# Redesigning a nanobody against a bacterial outer membrane lipoprotein-sorting protein

The target is a bacterial outer membrane lipoprotein-sorting protein: MFKFLILISTLSLTLTLVNGEEKQKLTGLDIIKKVDEANNGFKDTVSEVDMELKNRHGKVSTRSMKVKTLEVENDGDKALIIFNRPRDIKGTAFLGISHKVKQDDQWLYLPALKRVKRISSKNKSGPFLGSEFSYEDISSQEVEKYTKYKLIKEEKLNGNDMYVISSVPVDKNSGYSKQIAWVHKTEFRVERIHFYDRKKVHFKTLNNLEYKKYENKFWRPGIMHMVNLINGKETKLFWRNYKFFNDFKDRNFDKNALKRAK

The starting nanobody, numbered sequentially along its chain: QVQLVESGGGLVQPGGSLRLSCAASRSVLYAVLVGWYRQAPGKERESVASHLAYIETKYADSVKGRFTISRDNAKNTVYLQMNSLKPEDTAVYYCTTLYNSEKEESWGQGTQVTVSS

Structure prediction before any mutation:
């Protein structure tokens, strides 16, 4: 009886090793590489975004903006964000040039001052124009920007099976000590992130909601909802009218384009 | 135009503290610049502190480490926390804001700060 149970366990382990090599060996890094691959080839996008900022008392302020992105071969993405409303911030524009390894290049154009201001990499943890998204958050999330990728568990989220992946930023200027991401097991899209501050406190959570698939490949959330657990503030991004393959060029994403952005 | 009303000035002994408040008639969340200036009798107006678009905070060298600018977007209020006050800090303090919808900075009426023993 006892020897039969030991033998059965040994046979099960042996069969698992022989048959399960590819099925059982996904690492946290392997899973994040699949997330990255799911987004490869998007080329460029434009979308309209409504940003809602909610204070701890439930009062809401809104903005409207246009977001343009460009996929760059062998490096991070370029992004141009142009505020359209309200009038008080209309014409403020952001240019981001993300990199896989070196520091990102980020600028803000301030029409009231007629100046382009570079955002120091030491300040990338700061709020993006008072929102709960940081300048670091709005950069492209390259695989190389994180280390110590670990599959820590698998669980359901909103009825879907998830990989739960922890990672640590490489950059010493990061505002985060780690992140924990919920990755959809079959679609390889990020549905939730827990952010840990430099004091190792989980202080904000991103939920990506209302996903739609574009061009038979590219998942994009309709809603990005950031909740700050410490200050009780929230930011929602409502993404509308995604358009892929607009034939954008590098010249559409330079400092001259930033000053001309409307 | 935005209306700005400063308060919290007064008489204080050297080494003391004050917090100035600047109530704005419109959301300071959208201000691309908020700042504090001061003017002592017979002197030119000078910048004390500024906060630019949530990306840059600057202080006059004479107040670095003693003064802190902040904003409370829920209350539409800009603050200047002033610690370790010196007689040289005696001035009228003015709040400023700038919005993209405006040609130039808006100014409050000022609040008197007097530091004397």
């Amino acid at each position: 009886m006892f020897k039969f149970l030991i033998l059965i366990s040994t046979l099960s382990l042996t069969l698992t090793l022989v048959n399960g090599e590819e099925k059982q060996k996904l690492t946290g890094l392997d899973i994040i590489k699949k997330v990255d691959e799911a987004n490869n080839g998007f080329k460029d996008t434009v979308s309209e975004v409504d940003m809602e900022l909610k204070n701890r008392h439930g009062k809401v302020s809104t903005r409207s903006m246009k977001v343009k992105t460009l996929e760059v071969e062998n490096d991070g993405d370029k992004a141009l964000i142009i505020f359209n409303r309200p009038r008080d911030i209309k014409g403020t524009a952001f240019l981001g040039i993300s990199h896989k390894v070196k520091q990102d290049d980020q600028w803000l154009y301030l029409p009231a001052l007629k100046r382009v201001k570079r955002i120091s990499s030491k300040n990338k943890s700061g709020p993006f124009l008072g929102s709960e998204f940081s300048y670091e958050d709005i950069s492209s999330q390259e695989v190389e920007k994180y280390t110590k990728y670990k599959l820590i568990k698998e669980e359901k989220l909103n009825g879907n099976d998830m990989y739960v992946i922890s990672s640590v930023p490489v950059d010493k200027n990061s505002g985060y000590s780690k992140q924990i991401a919920w990755v959809h097991k079959t679609e390889f899209r990020v549905e939730r992130i827990h952010f840990y501050d430099r004091k190792k406190v989980h202080f904000k959570t991103l939920n990506n909601l209302e996903y739609k698939k574009y061009e038979n490949k590219f998942w994009r959330p309709g809603i990005m909802h950031m909740v700050n657990l410490i200050n009780g503030k929230e930011t929602k991004l409502f993404w509308r009218n995604y358009k892929f393959f607009n034939d954008f060029k590098d010249r559409n994403f330079d400092k001259n384009a930033l000053k001309r952005a409307k | 135009q935005v209306q700005l009303v400063e308060s919290g000035g007064g008489l204080v002994q050297p080494g003391g503290s004050l917090r100035l408040s600047c109530a704005a008639s419109r959301s300071v969340l959208y201000a691309v610049l908020v700042g504090w200036y001061r003017q002592a009798p017979g002197k030119e107006r000078e910048s004390v502190a500024s906060h630019l678009a949530y990306i840059e905070t600057k202080y006059a060298d004479s107040v670095k480490g003693r003064f802190t600018i902040s904003r409370d977007n829920a209350k539409n209020t800009v603050y200047l926390q002033m610690n370790s006050l010196k007689p040289e800090d005696t001035a009228v303090y003015y709040c400023t804001t700038l919005y993209n919808s405006e040609k130039e900075e808006s100014w409050g009426q000022g609040t008197q700060v007097t530091v004397s023993s």

All structures and binding effects here are computed estimates that still need testing at the bench.

## Tyr54Thr and Tyr99Thr

The binder's Tyr54 rests against target Pro127, Leu129 and Gly130, and its Tyr99 against target Asp88. Would threonine at both positions compromise the binder's hold?

Yes, the predicted hold loosens. Both threonines make hydrogen bonds, but Thr54 covers less surface, and binder Leu29 and Tyr30 lose contacts. The new bonds may not repay those losses. The starting design remains the reference, the best so far and the basis for the next variant.

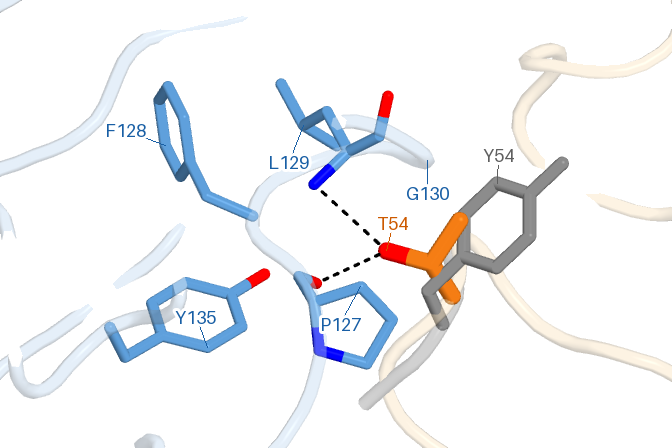
Tyr54Thr, with the old side chain gray, the new one orange, and target residues including Pro127, Leu129 and Gly130 blue. Here and below, any dashes link polar atoms that lie close in one sampled model; the text follows the consensus of the predictions, so the two can differ.

## Tyr99Phe and Asn100Ser

Next to Tyr99, binder Asn100 hydrogen-bonds to target Thr92 and the backbones of Asp88, Ile89, Lys90 and Ala112. How would binding shift with phenylalanine at 99 and serine at 100?

It is predicted to weaken sharply. Phe99 still touches target Asp88, but Ser100 bonds only to that residue. Serine is probably too short to span asparagine's network.

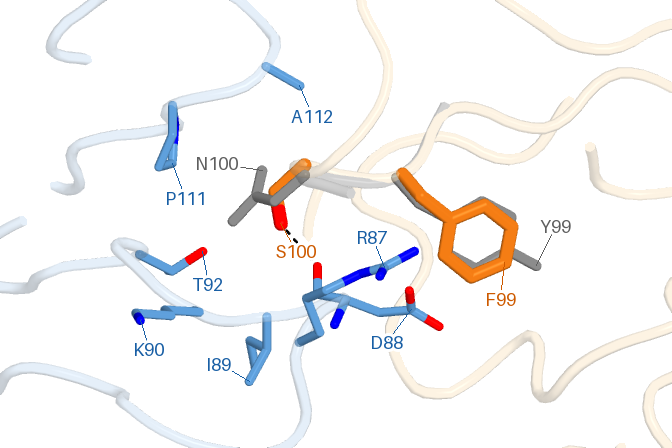
Asn100Ser and Tyr99Phe beside target Asp88, Thr92 and Ala112.

## Tyr54Trp, Glu56Asp and Asn100Ser

Binder Tyr54 lies against target Leu129, Glu56 forms a salt bridge with target Lys117, and Asn100 holds its network. Does enlarging the first and shortening the others favour or disfavour binding?

It strongly disfavours predicted binding. No reliable bound arrangement emerges, so contacts cannot explain the loss, though the recurring Ser100 is a suspect.

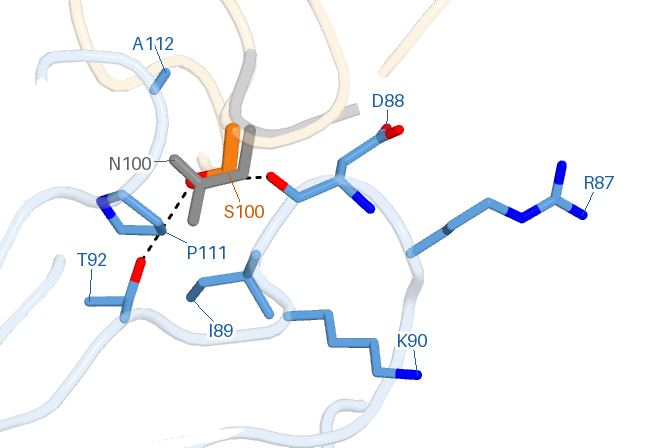
Asn100Ser near target Asp88, Ile89 and Thr92.

## Leu29His, Ala53Phe and Glu56Tyr

The binder's Leu29, Ala53 and Glu56 meet the target's Leu53, Leu110 and Lys117, respectively. Do rings at these positions make a better binder?

No, a much worse one is predicted. His29 bonds to target Arg63 and Phe53 reaches target Leu108 and Leu129, among others, but Tyr56 gives up the salt bridge. Lost charge pairing or crowding around Phe53 could outweigh the added contact.

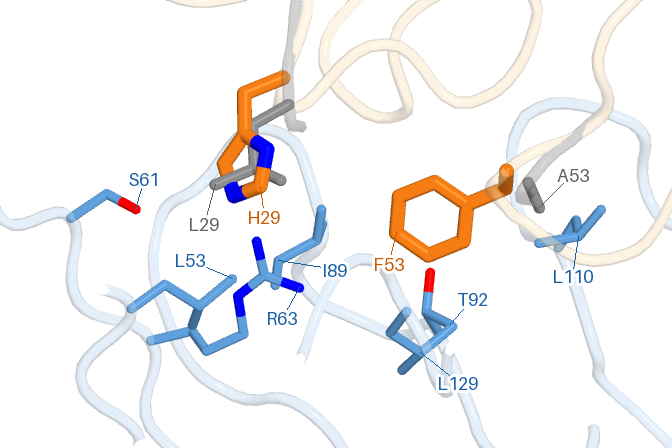
Ala53Phe and Leu29His with target Leu53, Arg63, Leu110 and Leu129.

## Glu56Asp and Thr57Lys

Binder Glu56 pairs with target Lys117, while its neighbour Thr57 has no lasting contact with the target. Would aspartate and lysine here compromise the hold?

Unlikely; the predicted hold tightens, and this variant becomes the reference. Asp56 keeps the salt bridge, and binder Lys58 no longer sits close to target Lys117. Less repulsion with the charge pair intact may help, though neither substitution can be credited alone.

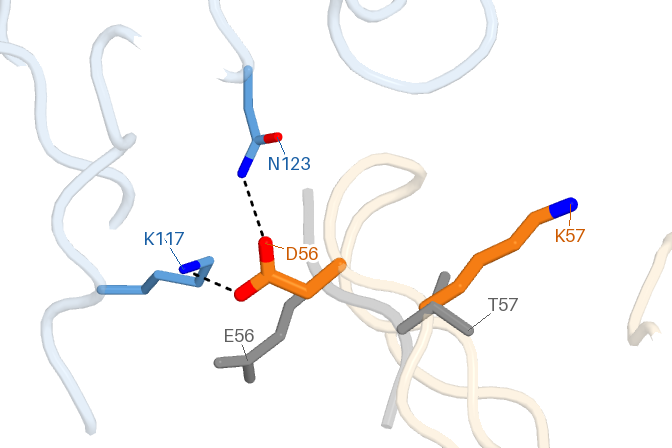
Glu56Asp and Thr57Lys with target Lys117 and Asn123.

## Val32Ile and Asn100Ser

Binder Val32 touches target Leu110, and Asn100 bonds to the target loop around Asp88. How would binding shift with isoleucine and serine in their places?

It is expected to weaken greatly, and the binder finds no dependable placement. Every variant carrying Ser100 so far has fared badly, which points to the lost asparagine without clearing Ile32.

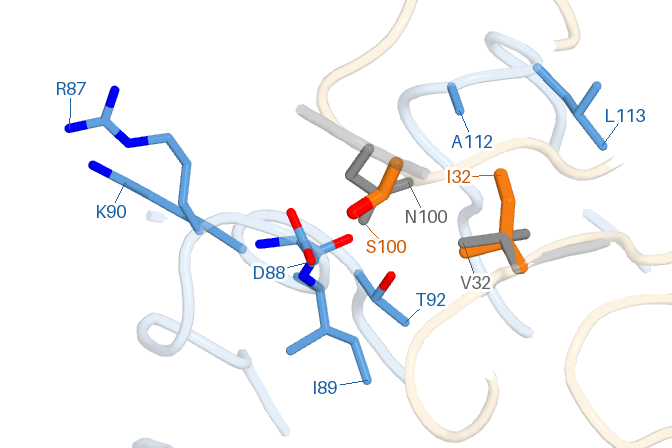
Asn100Ser and Val32Ile, laid onto the reference pose, with target Asp88, Thr92 and Leu113.

## Tyr30Asn, Val34Ile and Tyr99Ile

Binder Tyr30 bonds to the backbone of target Thr62 and leans on Arg63, Pro86 and Asp88. Binder Tyr99 also touches Asp88, while Val34 has no consistent target partner. Do these substitutions favour or disfavour binding?

They favour predicted binding, and all three join the reference. Asn30 hydrogen-bonds to target Arg63 and nestles against Asp88 and Ile89. Ile99 keeps the Asp88 contact, and Ile34 gains none. A compact polar residue at 30 may suit this charged patch better than a ring.

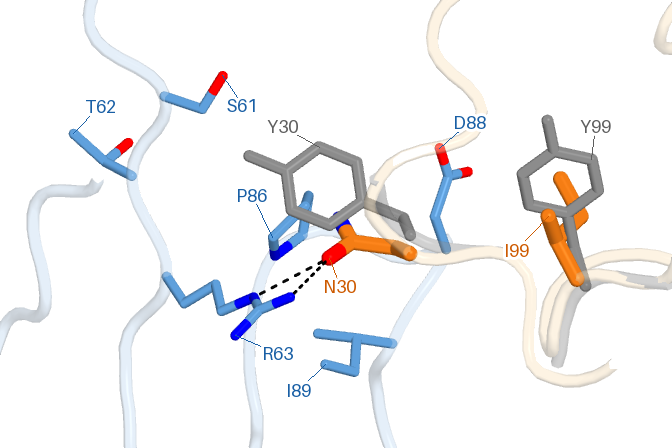
Tyr30Asn and Tyr99Ile beside target Arg63, Asp88 and Ile89.

## Asn30Lys, Leu52Asp and Asp56Gln

Binder Asn30 bonds to target Arg63, Leu52 covers target Leu110, and Asp56 pairs with target Lys117. Does changing the charge at all three make a better binder?

No, the prediction is far worse, with no trustworthy complex to inspect. Plausible costs include lysine beside arginine, an acid against leucine, and a missing salt bridge.

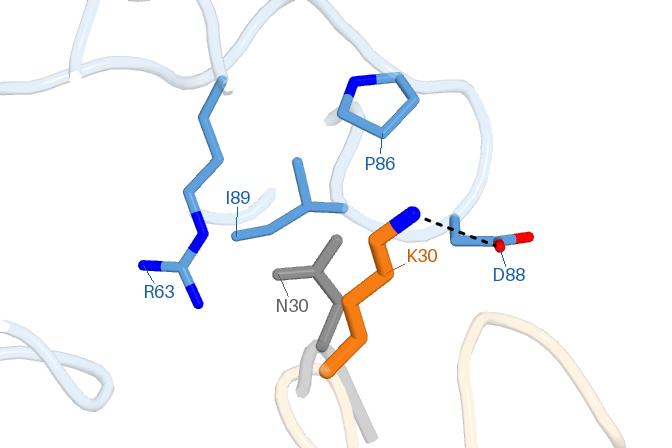
Asn30Lys with target Arg63, Pro86, Asp88 and Ile89.

## Asn100Val and Ser101Asn

Binder Asn100 bonds to the target's Asp88 loop, and Ser101 rests on target Arg87. Would valine at 100 and asparagine at 101 compromise the hold?

Yes, the modelled hold weakens. Val100 still fits against target Asp88, Ile89 and Pro111 but makes no hydrogen bonds to the target, and Asn101 only grazes Arg87. Filling the space apparently cannot replace the polar contacts.

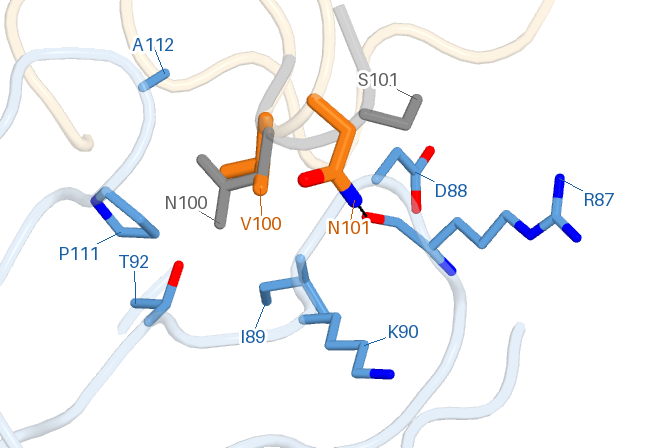
Asn100Val and Ser101Asn near target Arg87, Asp88 and Pro111.

## Leu29Gln, Leu52Asp and Tyr54Leu

The binder's Leu29, Leu52 and Tyr54 each touch a target leucine: Leu53, Leu110 and Leu129, respectively. How would binding shift with these substitutions?

Predicted binding drops steeply. Gln29 bonds to target Ser61, and Asp52 forms salt bridges with target Arg115 and Lys117, yet both abandon their leucine partners. Leu54 also loses target Gly130. New polar contacts seem a poor trade for this hydrophobic packing.

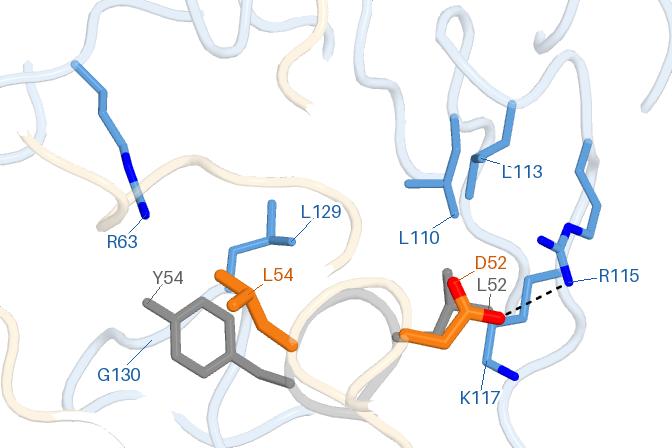
Leu52Asp and Tyr54Leu with target Leu110, Arg115, Lys117 and Leu129.

## Leu98Glu, Ile99Ala and Ser101Gly

Binder Leu98 sits against target Ala112 and Leu113, while Ile99 and Ser101 meet target Asp88 and Arg87. Do an acid and two smaller residues favour or disfavour binding?

They heavily disfavour it in the prediction. All three barely reach the target, and binder Asn100 loses its bond to target Lys90. These flanking residues may steady Asn100 as well as supplying their own packing.

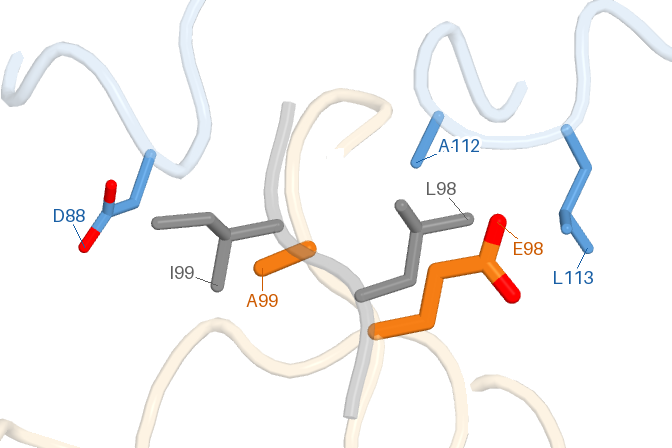
Leu98Glu and Ile99Ala with target Asp88, Ala112 and Leu113.

## Leu29Thr, Ile55Lys and Ile99Lys

Binder Ile55 lies among target Ile119, Asn123 and Tyr135, while Leu29 touches target Leu53 and Ile99 target Asp88. Do a threonine and two lysines make a better binder?

No, a far poorer one is expected, and its position on the target is uncertain. One guess is that Lys55 brings charge into a largely hydrophobic spot near target Lys117.

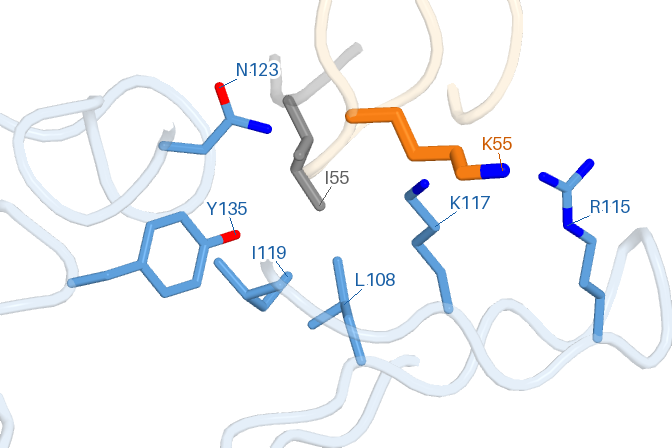
Ile55Lys, laid onto the reference pose, with target Lys117, Ile119 and Tyr135.

## Asn30Tyr, Lys58Asn and Ile99Tyr

Binder Asn30 bonds to target Arg63, Ile99 touches target Asp88, and Lys58 has no stable contact. Would restoring both tyrosines and neutralising 58 compromise the hold?

Yes, the computed hold slackens. Tyr30 regains the backbone of target Thr62 but forfeits the hydrogen bond to Arg63, while Tyr99 stays against Asp88. The exchange at 30 is a plausible cause.

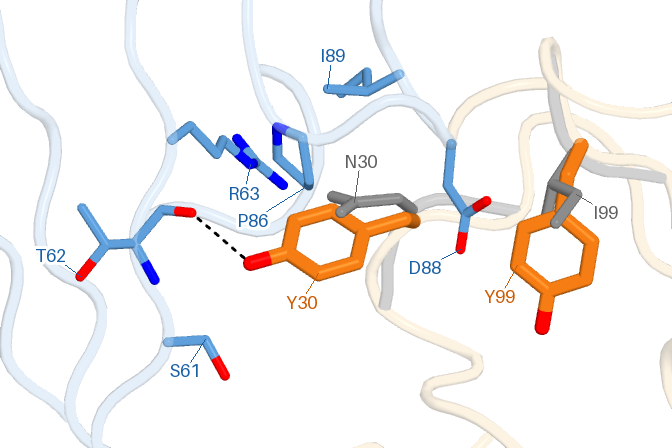
Asn30Tyr and Ile99Tyr beside target Thr62, Arg63 and Asp88.

## Asn30Tyr and Ala53Phe

Binder Asn30 sits by target Arg63 and Asp88, and Ala53 against target Leu110. How would binding shift with aromatic rings at both positions?

It is predicted to fall a long way. Phe53 adds target Leu108 and Leu129, but Tyr30 lacks the Arg63 hydrogen bond, binder Ile55 loses contacts, and Asn100 loses its backbone bond to Asp88. Both Phe53 variants fare badly, suggesting that bulk here displaces other parts of the binder.

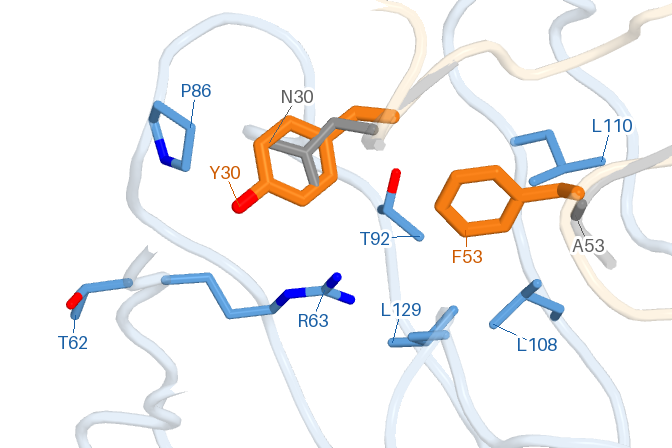
Asn30Tyr and Ala53Phe with target Arg63, Leu108, Leu110 and Leu129.

## Arg26Asn, Lys58Asn and Ile99Tyr

In the reference, binder Arg26 only brushes target Asp88, Ile99 rests on it, and Lys58 has no regular partner. Does removing both positive charges and restoring Tyr99 favour or disfavour binding?

It favours modelled binding, and this variant becomes the reference. Neither new asparagine steadily engages the target. Tyr99 touches Asp88 and binder Asn100 regains its bond to target Ala112, but other contacts disappear, so the gain is not clearly explained. Lys58Asn and Ile99Tyr also appear in an earlier losing variant, so the difference lies in keeping Asn30, replacing Arg26, or both.

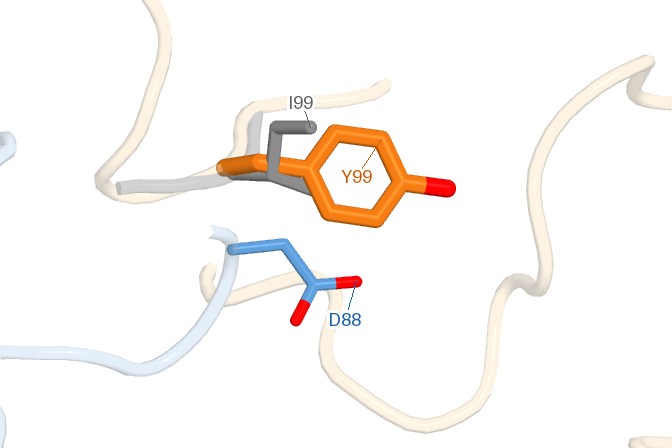
Ile99Tyr beside target Asp88.

## Asn30Lys, Leu52Tyr and Asn100Glu

Binder Asn30 now bonds to target Arg63 and Asp88, Leu52 touches target Leu110 and Lys117, and Asn100 holds its network. Do these larger side chains make a better binder?

No, a much weaker one is predicted, without a convincing bound structure. Glutamate's side chain cannot donate hydrogen bonds as asparagine's does and may repel Asp88, while Lys30 may repel Arg63.

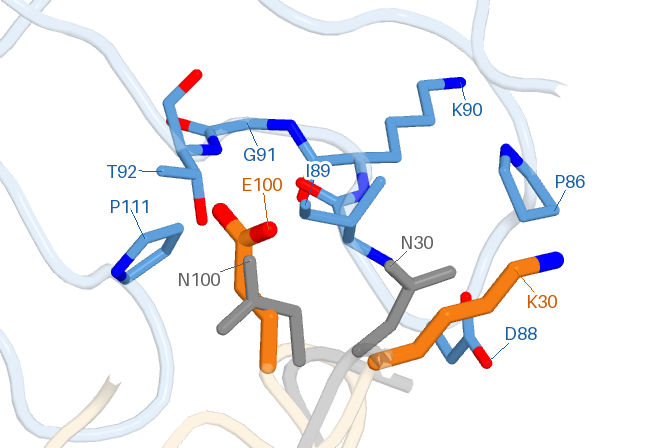
Asn100Glu and Asn30Lys, laid onto the reference pose, with target Asp88, Ile89 and Thr92.

## Asn30Gln and Leu98Val

Binder Asn30 links target Arg63 and Asp88, and Leu98 covers target Ala112 and Leu113. Would lengthening the first and shortening the second compromise the hold?

Unlikely; the predicted hold stays about the same, and the reference is kept. Gln30 still bonds to Arg63 and Val98 still touches Leu113, while binder Asn26 and Ser101 pick up bonds to Asp88. Preserving each side chain's chemistry probably explains the tolerance.

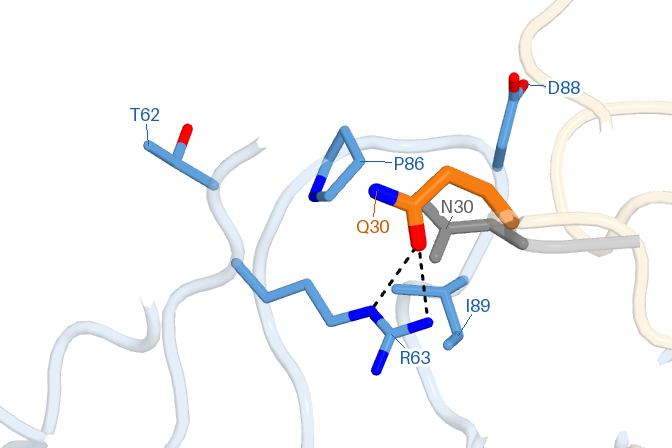
Asn30Gln with target Arg63, Pro86 and Asp88.

## The resulting design

The best design overall carries Arg26Asn, Tyr30Asn, Val34Ile, Glu56Asp, Thr57Lys and Lys58Asn, with position 99 back at tyrosine. It is predicted to bind far better than the start, through a confidently modelled interface.

Its sequence: QVQLVESGGGLVQPGGSLRLSCAASNSVLNAVLIGWYRQAPGKERESVASHLAYIDKNYADSVKGRFTISRDNAKNTVYLQMNSLKPEDTAVYYCTTLYNSEKEESWGQGTQVTVSS

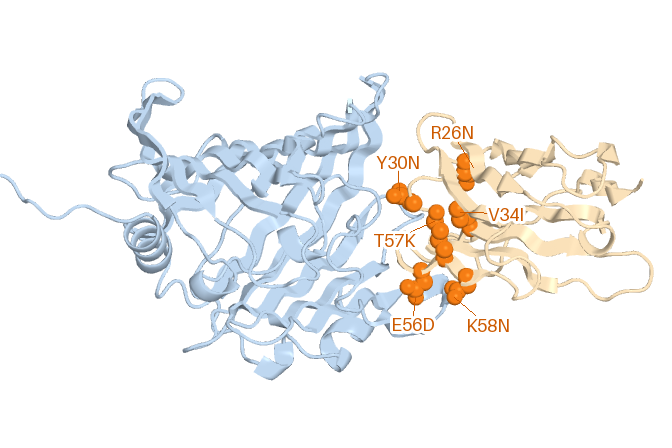
The final complex, with the target pale blue, the binder pale orange, and side chains that differ from the start as orange spheres.

## What this target wants from a binder

The predictions favour asparagine at binder position 100, where it hydrogen-bonds to target backbone and Thr92. Around it, they favour a hydrophobic residue at 98 against target Leu113, a substantial side chain such as tyrosine or isoleucine at 99, and serine retained at 101. At binder position 30, a neutral amide suits target Arg63.

The better-predicted designs also keep binder Leu29 against target Leu53, Leu52 and a small Ala53 against target Leu110, Tyr54 against target Leu129, and Ile55 against target Ile119. An acid at binder position 56 pairs with target Lys117.

The predictions discourage replacing the binder's Asn100, putting a ring at 53, removing the acid at 56, or introducing charge at 30, 52, 55 or 98. Because substitutions come in groups, each of these preferences is an inference. Across them, new contacts seldom appear to compensate for disturbing the existing packing and hydrogen bonds.